The target is a BPSL0067 family protein from Pseudoduganella aquatica.

Target sequence: MPYTYSKVDDLQKTDMVGSHQCVALVQVYAGAPSTLAWRKGDDVVGNAAIKKGTAIATFIDAKYPNRSTGNHAAFYLKDGVGGIYIMDQWKTKPGGKVSSRFIPRLGKHKKGRFIRPSNNADAYSIIE

Starting nanobody, numbered sequentially along the chain: QVQLVESGGGLVQAGGSLRLSCAASGYTSGIDFMGWFRQAPGKEREGVAAMSFIIDETLYADSVKGRFTISRDKGKNTVYLQMDSLKPEDTATYYCAADLSIDSSDGFLQWGQGTQVTVSS

Co-folded model of the target and the binder:
């Protein structure tokens, strides 16, 4: 089942939560469990059923990776032209606040890995 | 540092045309995405047209389909927005934005300063 936070728009420019890592945002507000329990749901791009405030993440082999880079979690806000809008945090985010941003669709390398997954709309799936 | 410079804005009568340019300079890596966004007073910034250089796609907001065309100059990191059949509702500040292929370490697009387009009725 997806994890959602219906008041996600209220998070704009609020203080960061928890460890200030990206995963803490969806854990604190949407009750998402430990990342070890996360399962890859449907893709975000092209998903007409996704609701604003749905927790989303990048996945490798259907799991959230235990790596220092190349993985991210956020709240989905809405579709945009050529990408999506998300609400997120990370420890060194400019401005030091939870905030929204646009991330573009960048597709995959020739070898099938997503180009720069953290900033690539095509790399995101629903957290289940 | 990376600079995005928009040009081509101005005042035009409804039904007229304008062509915006956005030139990127000062970068050391490639550009994966460029797009046009606009913001009218009192409104949120919205996407207008986008071009992915990686997946070779162009996309448009429904409100501008058939009237606006995004294009690029091959061999340069310059995109254009041809705006035809302009309406007063198209009045806004138009911004160019780009995503670089490496180390936009802050996770945000790079933005130009904007160019004003005003369409009189």
């Amino acid at each position: 089942m997806p994890y959602t936070y219906s008041k996600v728009d209220d998070l704009q420019k609020t203080d960061m939560v928890g460890s200030h890592q990206c995963v803490a945002l969806v854990q604190v507000y949407a009750g998402a469990p430990s990342t070890l329990a996360w399962r890859k749901g449907d893709d975000v791009v092209g998903n007409a059923a996704i609701k604003k405030g749905t927790a989303i993440a990048t996945f490798i082999d259907a799991k959230y990776p235990n790596r220092s880079t190349g993985n991210h979690a956020a709240f989905y806000l809405k579709d945009g032209v050529g990408g999506i809008y998300i609400m997120d945090q990370w420890k060194t985010k400019p401005g030091g606040k939870v905030s929204s941003r646009f991330i573009p669709r960048l597709g995959k390398h020739k070898k099938g890995r997503f180009i720069r997954p953290s900033n690539n709309a095509d790399a995101y799936s629903i957290i289940e | 540092q990376v600079q995005l410079v928009e040009s081509g804005g101005g005042l035009v009568q409804a039904g007229g045309s304008l062509r915006l340019s956005c030139a990127a300079s000062g970068y050391t890596s490639g550009i994966d995405f460029m797009g046009w966004f606009r913001q009218a007073p009192g409104k949120e910034r919205e996407g207008v047209a986008a071009m992915s250089f990686i997946i070779d796609e162009t996309l448009y907001a429904d409100s501008v389909k058939g009237r606006f065309t995004i294009s690029r100059d091959k061999g340069k990191n310059t995109v254009y927005l041809q705006m035809d059949s302009l309406k007063p509702e198209d009045t806004a500040t138009y911004y160019c934005a780009a995503d670089l292929s490496i180390d936009s370490s802050d996770g945000f697009l790079q933005w130009g300063q904007g160019t004003q387009v005003t369409v009189s009725s």

All structures and mutation effects described here come from computational prediction, and none has been measured.

## Step 1: F33Y

F33Y is predicted to destabilize the complex greatly. The binder's F33, in CDR1, lies against target G82, F102 and P104. Tyrosine keeps F102 and P104 but loses G82. Its added hydroxyl may be hard to accommodate on this nonpolar patch, though the small change in contacts does not fully explain the drop. The starting design remains the running best.

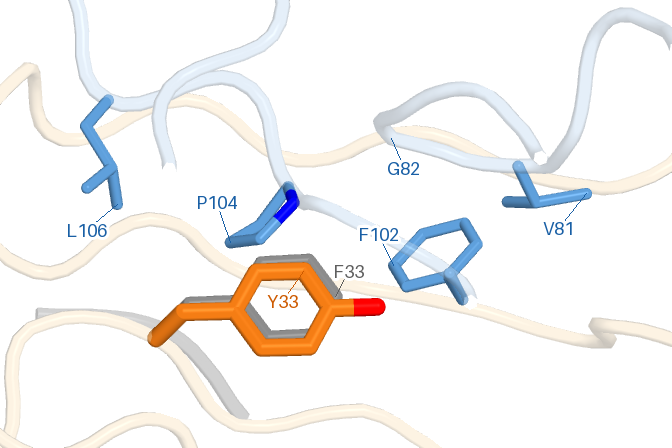
F33Y near target G82, F102 and P104, with the old side chain gray, the new one orange and target residues blue. Throughout, dashed lines are the polar contacts of just the one model drawn; some don't hold up in repeat predictions, and the text doesn't count them.

## Step 2: I54V/I55G/D99R

I54V/I55G/D99R ranks lower than the running best. In CDR2, V54 keeps target I115 but lets go of L106, and G55 loses the isoleucine's contact with target R105. In CDR3, R99 still meets target P104 but gives up the aspartate's salt bridge to R116. The bridge from binder E57 to R105 also disappears. Any of these losses could contribute.

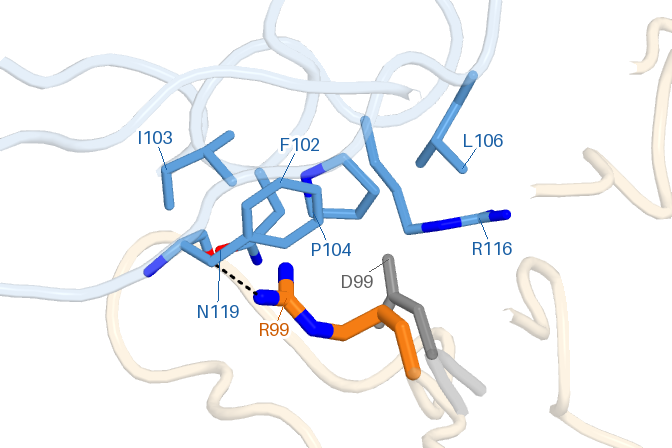
D99R with target P104, L106, R116 and N119.

## Step 3: A50L/S52D/L100V

A50L/S52D/L100V ranks far lower, and the model cannot place the binder reliably. In the running best, A50 of CDR2 rests on target V81, while S52 and L100 only graze target R105 and R116, respectively. Leucine may be too large for the alanine's space, but the mutations cannot be separated.

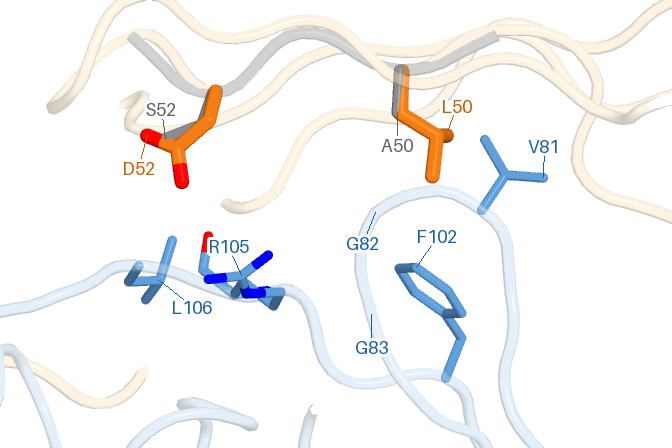
A50L and S52D, laid onto the earlier design's pose, near target V81, G82 and R105.

## Step 4: E57D/L100I/S101T

A large predicted destabilization follows E57D/L100I/S101T, with no dependable binding mode. The binder's E57 normally forms a salt bridge with target R105, and aspartate offers the same charge with less reach. L100 and S101 only brush target R116, but their β-branched replacements could alter the shape of CDR3. Chemically conservative mutations can evidently be costly together.

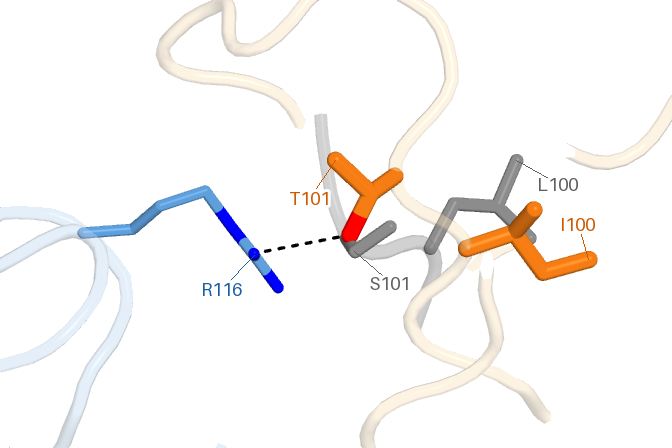
S101T and L100I beside target R116.

## Step 5: L109A

L109A is predicted to destabilize the complex severely, leaving the binder's position uncertain. The CDR3 leucine covers target F102 and P104, the same patch that binder F33 uses. Since this mutation comes alone, the loss can be assigned to position 109, where a methyl group probably leaves too much of that nonpolar surface uncovered.

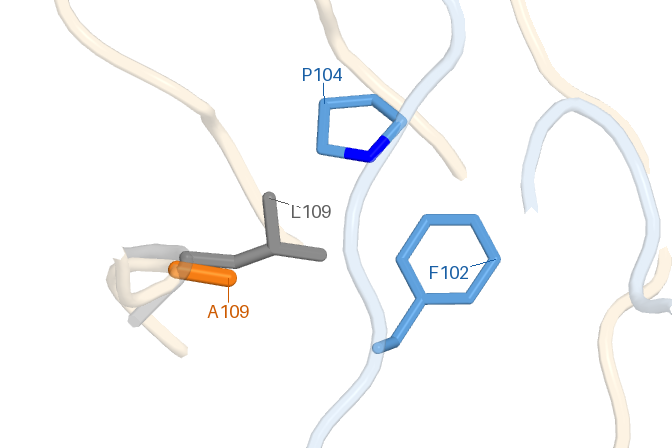
L109A with target F102 and P104.

## Step 6: A50V/E57Y/L109Q

A50V/E57Y/L109Q falls far down the ranking and yields no trustworthy arrangement of the two chains. Valine adds bulk where alanine meets target V81, tyrosine removes the charge that pairs with target R105, and glutamine puts a polar amide where leucine covers target F102 and P104. Each is a plausible cause.

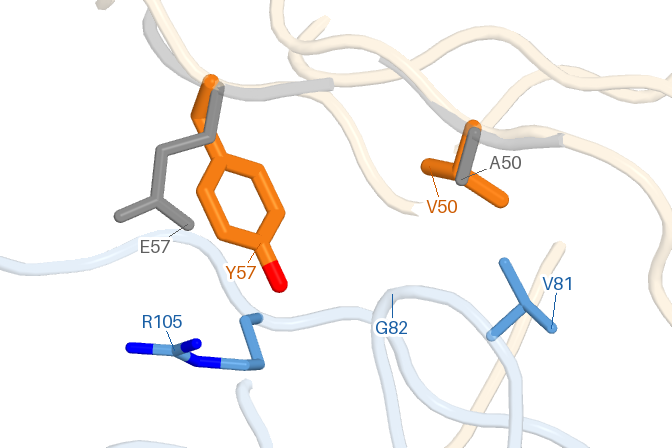
E57Y and A50V, laid onto the earlier design's pose, near target V81, G82 and R105.

## Step 7: A50L/S101T/S104T

A50L/S101T/S104T also ranks far lower, again without a reliable placement. In the running best, S104 has no stable contact with the target and S101 only skims target R116, whereas A50 sits directly against target V81. Crowding at position 50 would fit this result and steps 3 and 6, but it remains an inference because A50 never changes alone.

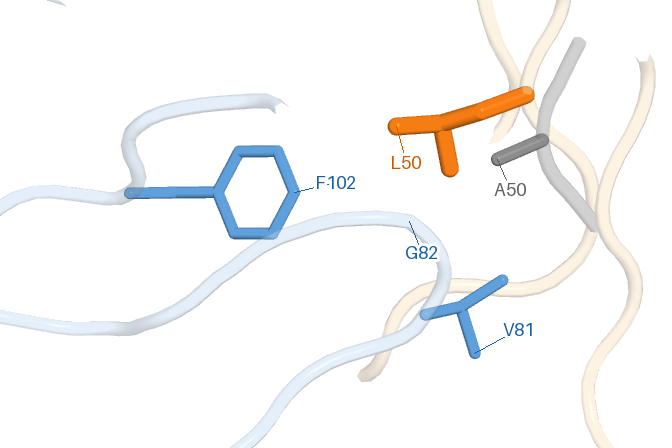
A50L near target V81, G82 and F102.

## Step 8: S52H/S101R/L109V

S52H/S101R/L109V is predicted to destabilize the complex strongly. H52 gains contact with target G82 and R105, including a hydrogen bond to the R105 backbone, and V109 still reaches target F102 and P104. However, R101 of the binder brings a positive charge close to target R116. The binder's E57 also loses its bridge to R105, and its F108 loses target K93. Repulsion and these losses may outweigh the histidine's gains.

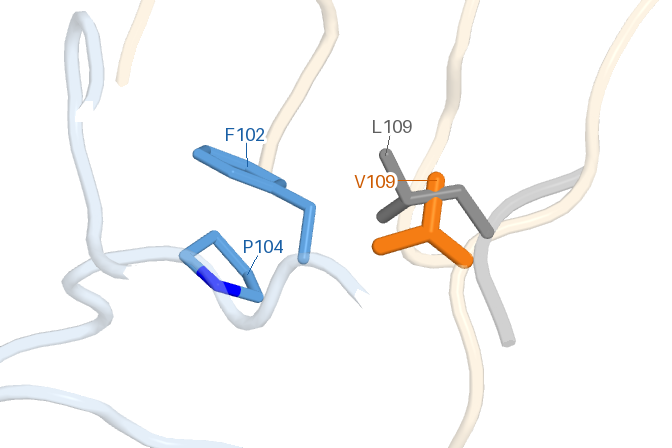
L109V with target F102 and P104.

## Step 9: F33M/A50M/L109W

With F33M/A50M/L109W, the design ranks far lower and its docking is unresolved. All the original residues serve the target's nonpolar patch around V81, F102 and P104. The replacements are hydrophobic too, but a flat ring becomes a flexible chain, and the other side chains grow considerably. This suggests that shape matters here as well as hydrophobicity.

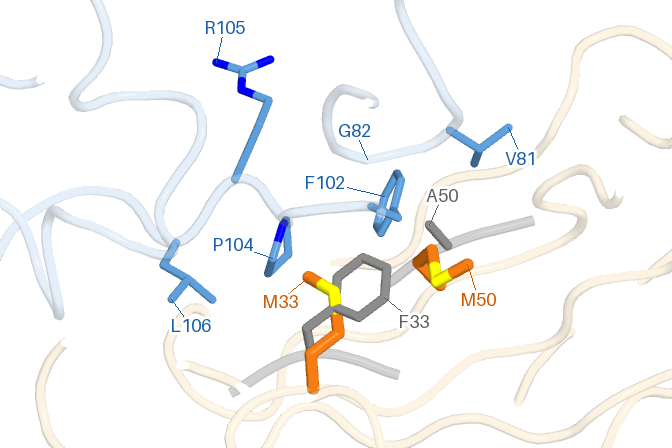
F33M and A50M near target V81, G82, F102 and P104.

## Step 10: I55V

I55V is predicted to destabilize the complex. Isoleucine at this CDR2 position leans on target R105, while valine, one carbon smaller, makes no lasting contact. Binder E57 loses its salt bridge to R105, and binder F33 slips off target G82. I55 may help position the arginine for that bridge, which also vanishes in the variant carrying I55G.

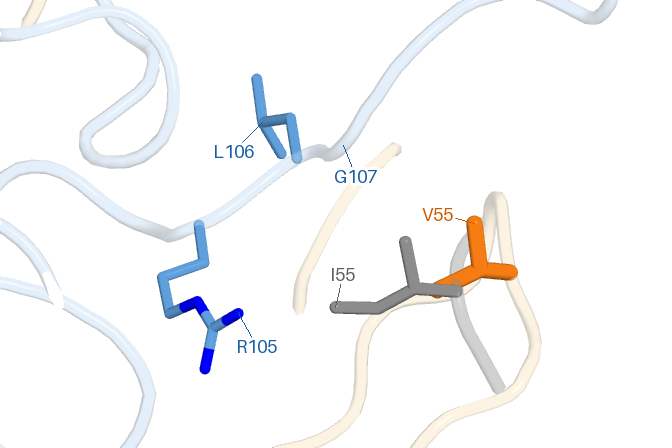
I55V near target R105, L106 and G107.

## Step 11: F33Y/I54L/F108V

F33Y/I54L/F108V ranks far below the running best. Y33 retains only target P104, and L54 only target I115. In CDR3, F108 spans target W90, K93, P94 and R101, whereas valine just grazes P94. The contacts of binder A50 with V81 and binder E57 with R105 go as well. F33Y is already very costly alone, so this step says little about the other mutations.

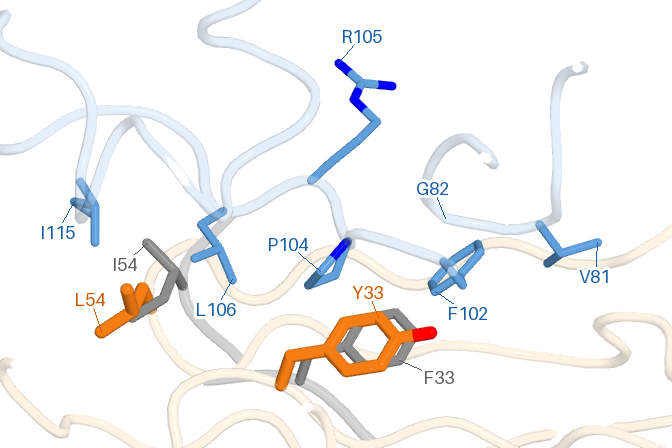
F33Y and I54L near target F102, P104, L106 and I115.

## Step 12: D99P

D99P brings a large predicted destabilization, and no binding mode can be assigned with confidence. The aspartate touches target P104 and pairs with R116. Proline removes the charge, but it also restricts the backbone and lacks an amide hydrogen. At the base of CDR3, that could disturb the whole loop, so the result does not show that the salt bridge is essential.

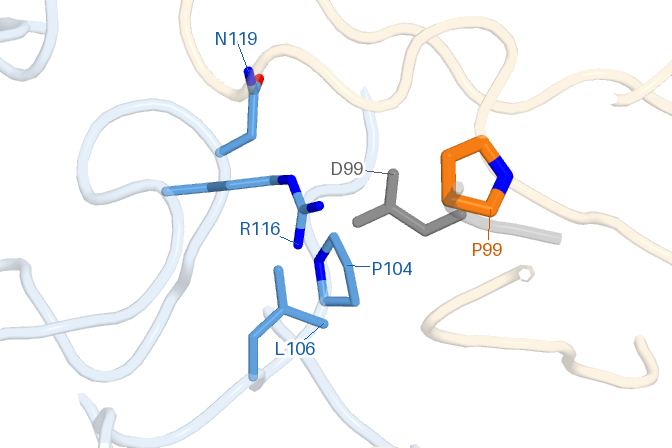
D99P with target P104, L106, R116 and N119.

## Step 13: S104Q

S104Q ranks about level with the running best. Neither serine nor glutamine at this CDR3 position engages the target consistently, so the longer polar side chain seems to have nothing to gain or disturb. The mutation is not kept.

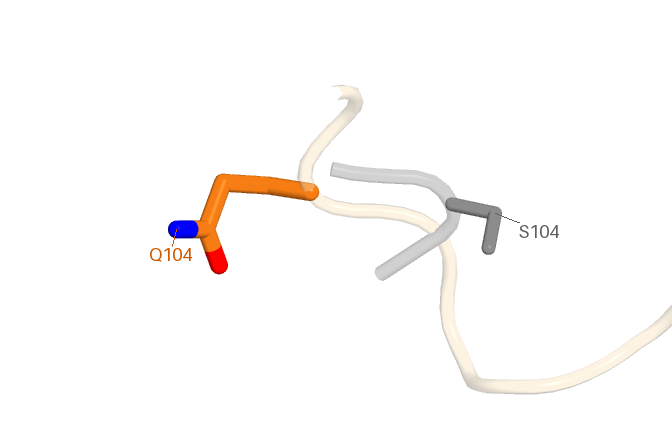
S104Q, with the old binder laid onto the new pose and no target residue close enough to be drawn.

## Step 14: D106P

D106P is predicted to stabilize the complex and becomes the running best. The aspartate touches target P94, whereas proline settles against target H72, W90 and S118. Binder F33 loses target G82, so that contact is dispensable here. Proline's ring suits aromatic neighbors, and its rigidity may favor a CDR3 shape that reaches them. Compared with step 12, this shows how much a proline's effect depends on its place in a loop.

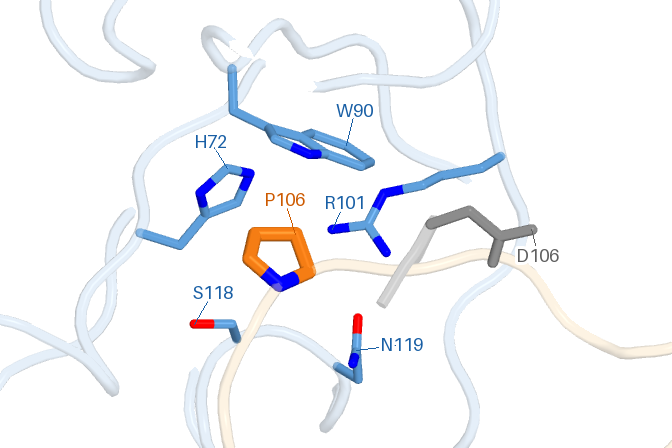
D106P, with the old binder laid onto the new pose, near target H72, W90 and S118.

## Step 15: S52L/D99Q/P106F

S52L/D99Q/P106F ranks higher still, and all three mutations are carried forward. L52 rests on target G82, where serine only brushed R105. Q99 keeps target P104 without the salt bridge to R116. F106 retains target H72 and W90 and trades S118 for R101, a reasonable setting for an aromatic ring.

Elsewhere, binder D32 gains target L106 and binder F33 regains G82, while binder F37 leaves target F102 and the backbone of binder L100 loses a hydrogen bond to R116. Better packing may explain the gain, although no single mutation can be credited.

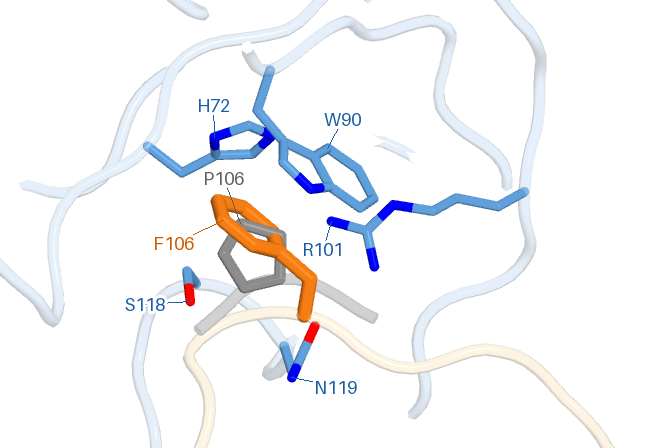
P106F with target H72, W90, R101 and S118.

## Step 16: S105E/F106D/F108E

Further stabilization is predicted for S105E/F106D/F108E, which becomes the running best. S105 bonds through its backbone to target S118 and N119, whereas E105 lies against target H72 and W90 and hydrogen-bonds to H72. Position 106 returns to aspartate, now hydrogen-bonded to target W90 and T92. E108 keeps the phenylalanine's contacts with target W90, P94 and R101, losing K93.

The backbone of binder I102 gains a bond to target N119, while that of binder G107 loses its bonds to R101 and N119. Binder F37 returns to target F102, and binder S101 meets R116. The acidic side chains plausibly suit the hydrogen-bond donors around W90, and aspartate's new partners suggest that its value depends on the surrounding loop.

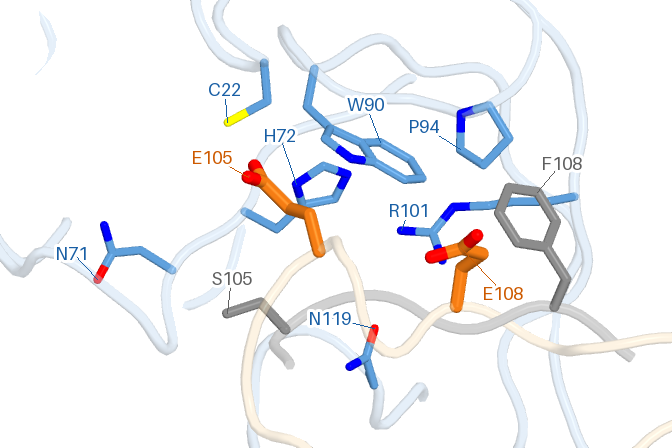
F108E and S105E near target H72, W90, P94 and R101.

## Step 17: Q99E/I102F/L109A

Q99E/I102F/L109A ranks far lower, and the binder adopts a different pose. In the running best, Q99 touches target P104, and both Q99 and I102 hydrogen-bond with target N119. E99 instead lies among target G80, V81, Y85 and F102, while the binder's new F102 moves to target D9, L77, K78, Y85 and S100. A109 leaves target F102 and only skims V81. Given step 5, L109A is a likely contributor, and the new contacts do not appear to compensate.

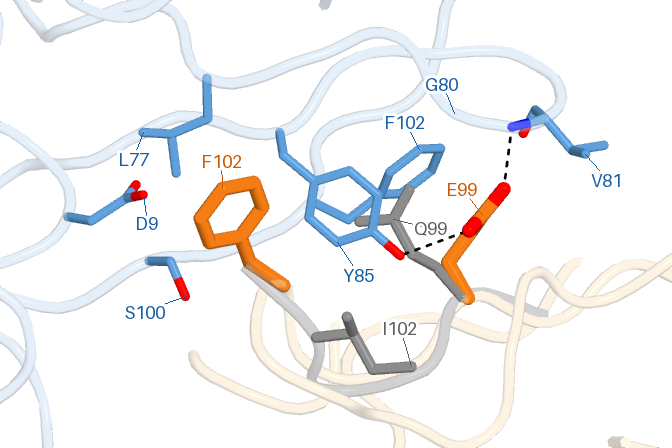
Q99E and I102F, with the old binder laid onto the new pose, near target L77, V81, Y85 and F102.

## Step 18: D103Y

D103Y is predicted to destabilize the complex. In the running best, this CDR3 aspartate lies against target R116, hydrogen-bonds to the side chain and backbone of target S118, and forms a backbone-to-backbone bond with target G70. Tyrosine holds none of these contacts. Binder Q99 loses its bond to N119 and binder S101 leaves R116, although binder I55 gains target R105 and G107. The compact carboxylate probably anchors the loop in a way a bulky ring cannot.

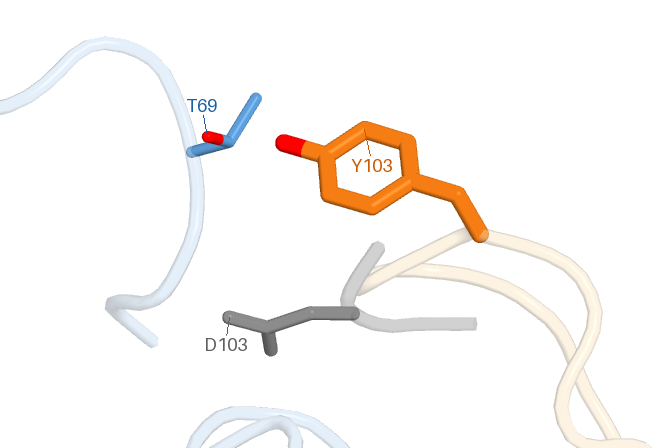
D103Y near target T69.

## What this target favors

The best design overall comes from step 16. It differs from the start by S52L/D99Q/S105E/F108E, ranks far higher, and has a confidently predicted interface.

Final sequence: QVQLVESGGGLVQAGGSLRLSCAASGYTSGIDFMGWFRQAPGKEREGVAAMLFIIDETLYADSVKGRFTISRDKGKNTVYLQMDSLKPEDTATYYCAAQLSIDSEDGELQWGQGTQVTVSS

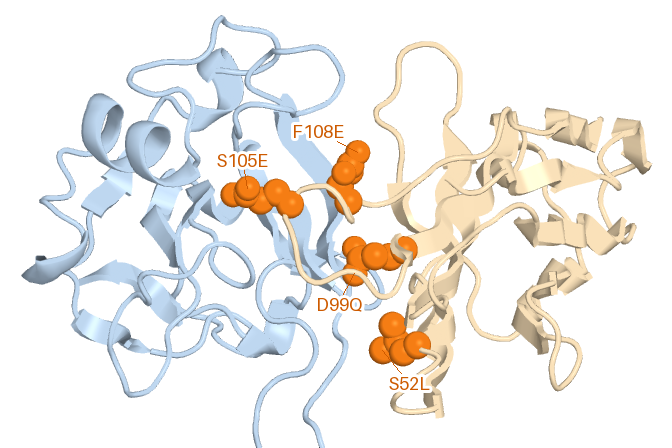
The whole final complex, with the target pale blue, the binder pale orange and side chains that differ from the start as orange spheres.

The predictions favor well-fitted nonpolar side chains over target V81, F102 and P104. Binder F33 and L109 have the clearest support, as each is very sensitive to a single mutation. F37 and a small A50 complete this patch, with L52 against target R105 and I54 against I115 nearby. I55 is preferred to valine in the starting design, although it has no steady contact in the final model.

Around that patch, the models pair binder acids with target bases: D32 with R116, E44 with K78 and E57 with R105. Every variant seen to lose the E57 bridge ranks lower, while the original bridge from position 99 can be given up with glutamine in place.

In CDR3, the predictions favor a polar network. Q99 and the backbones of I102 and S104 bond to target N119, D103 holds G70 and S118, and E105, D106 and E108 gather around target H72, W90, T92 and R101. Position 106 is adaptable, with proline, phenylalanine and aspartate each appearing in an improved design.

Single mutations argue against tyrosine at 33 or 103, proline at 99 and alanine at 109. With less certainty, because the evidence comes from combined mutations, the predictions also disfavor bulk at 50 and a positive charge facing target R116.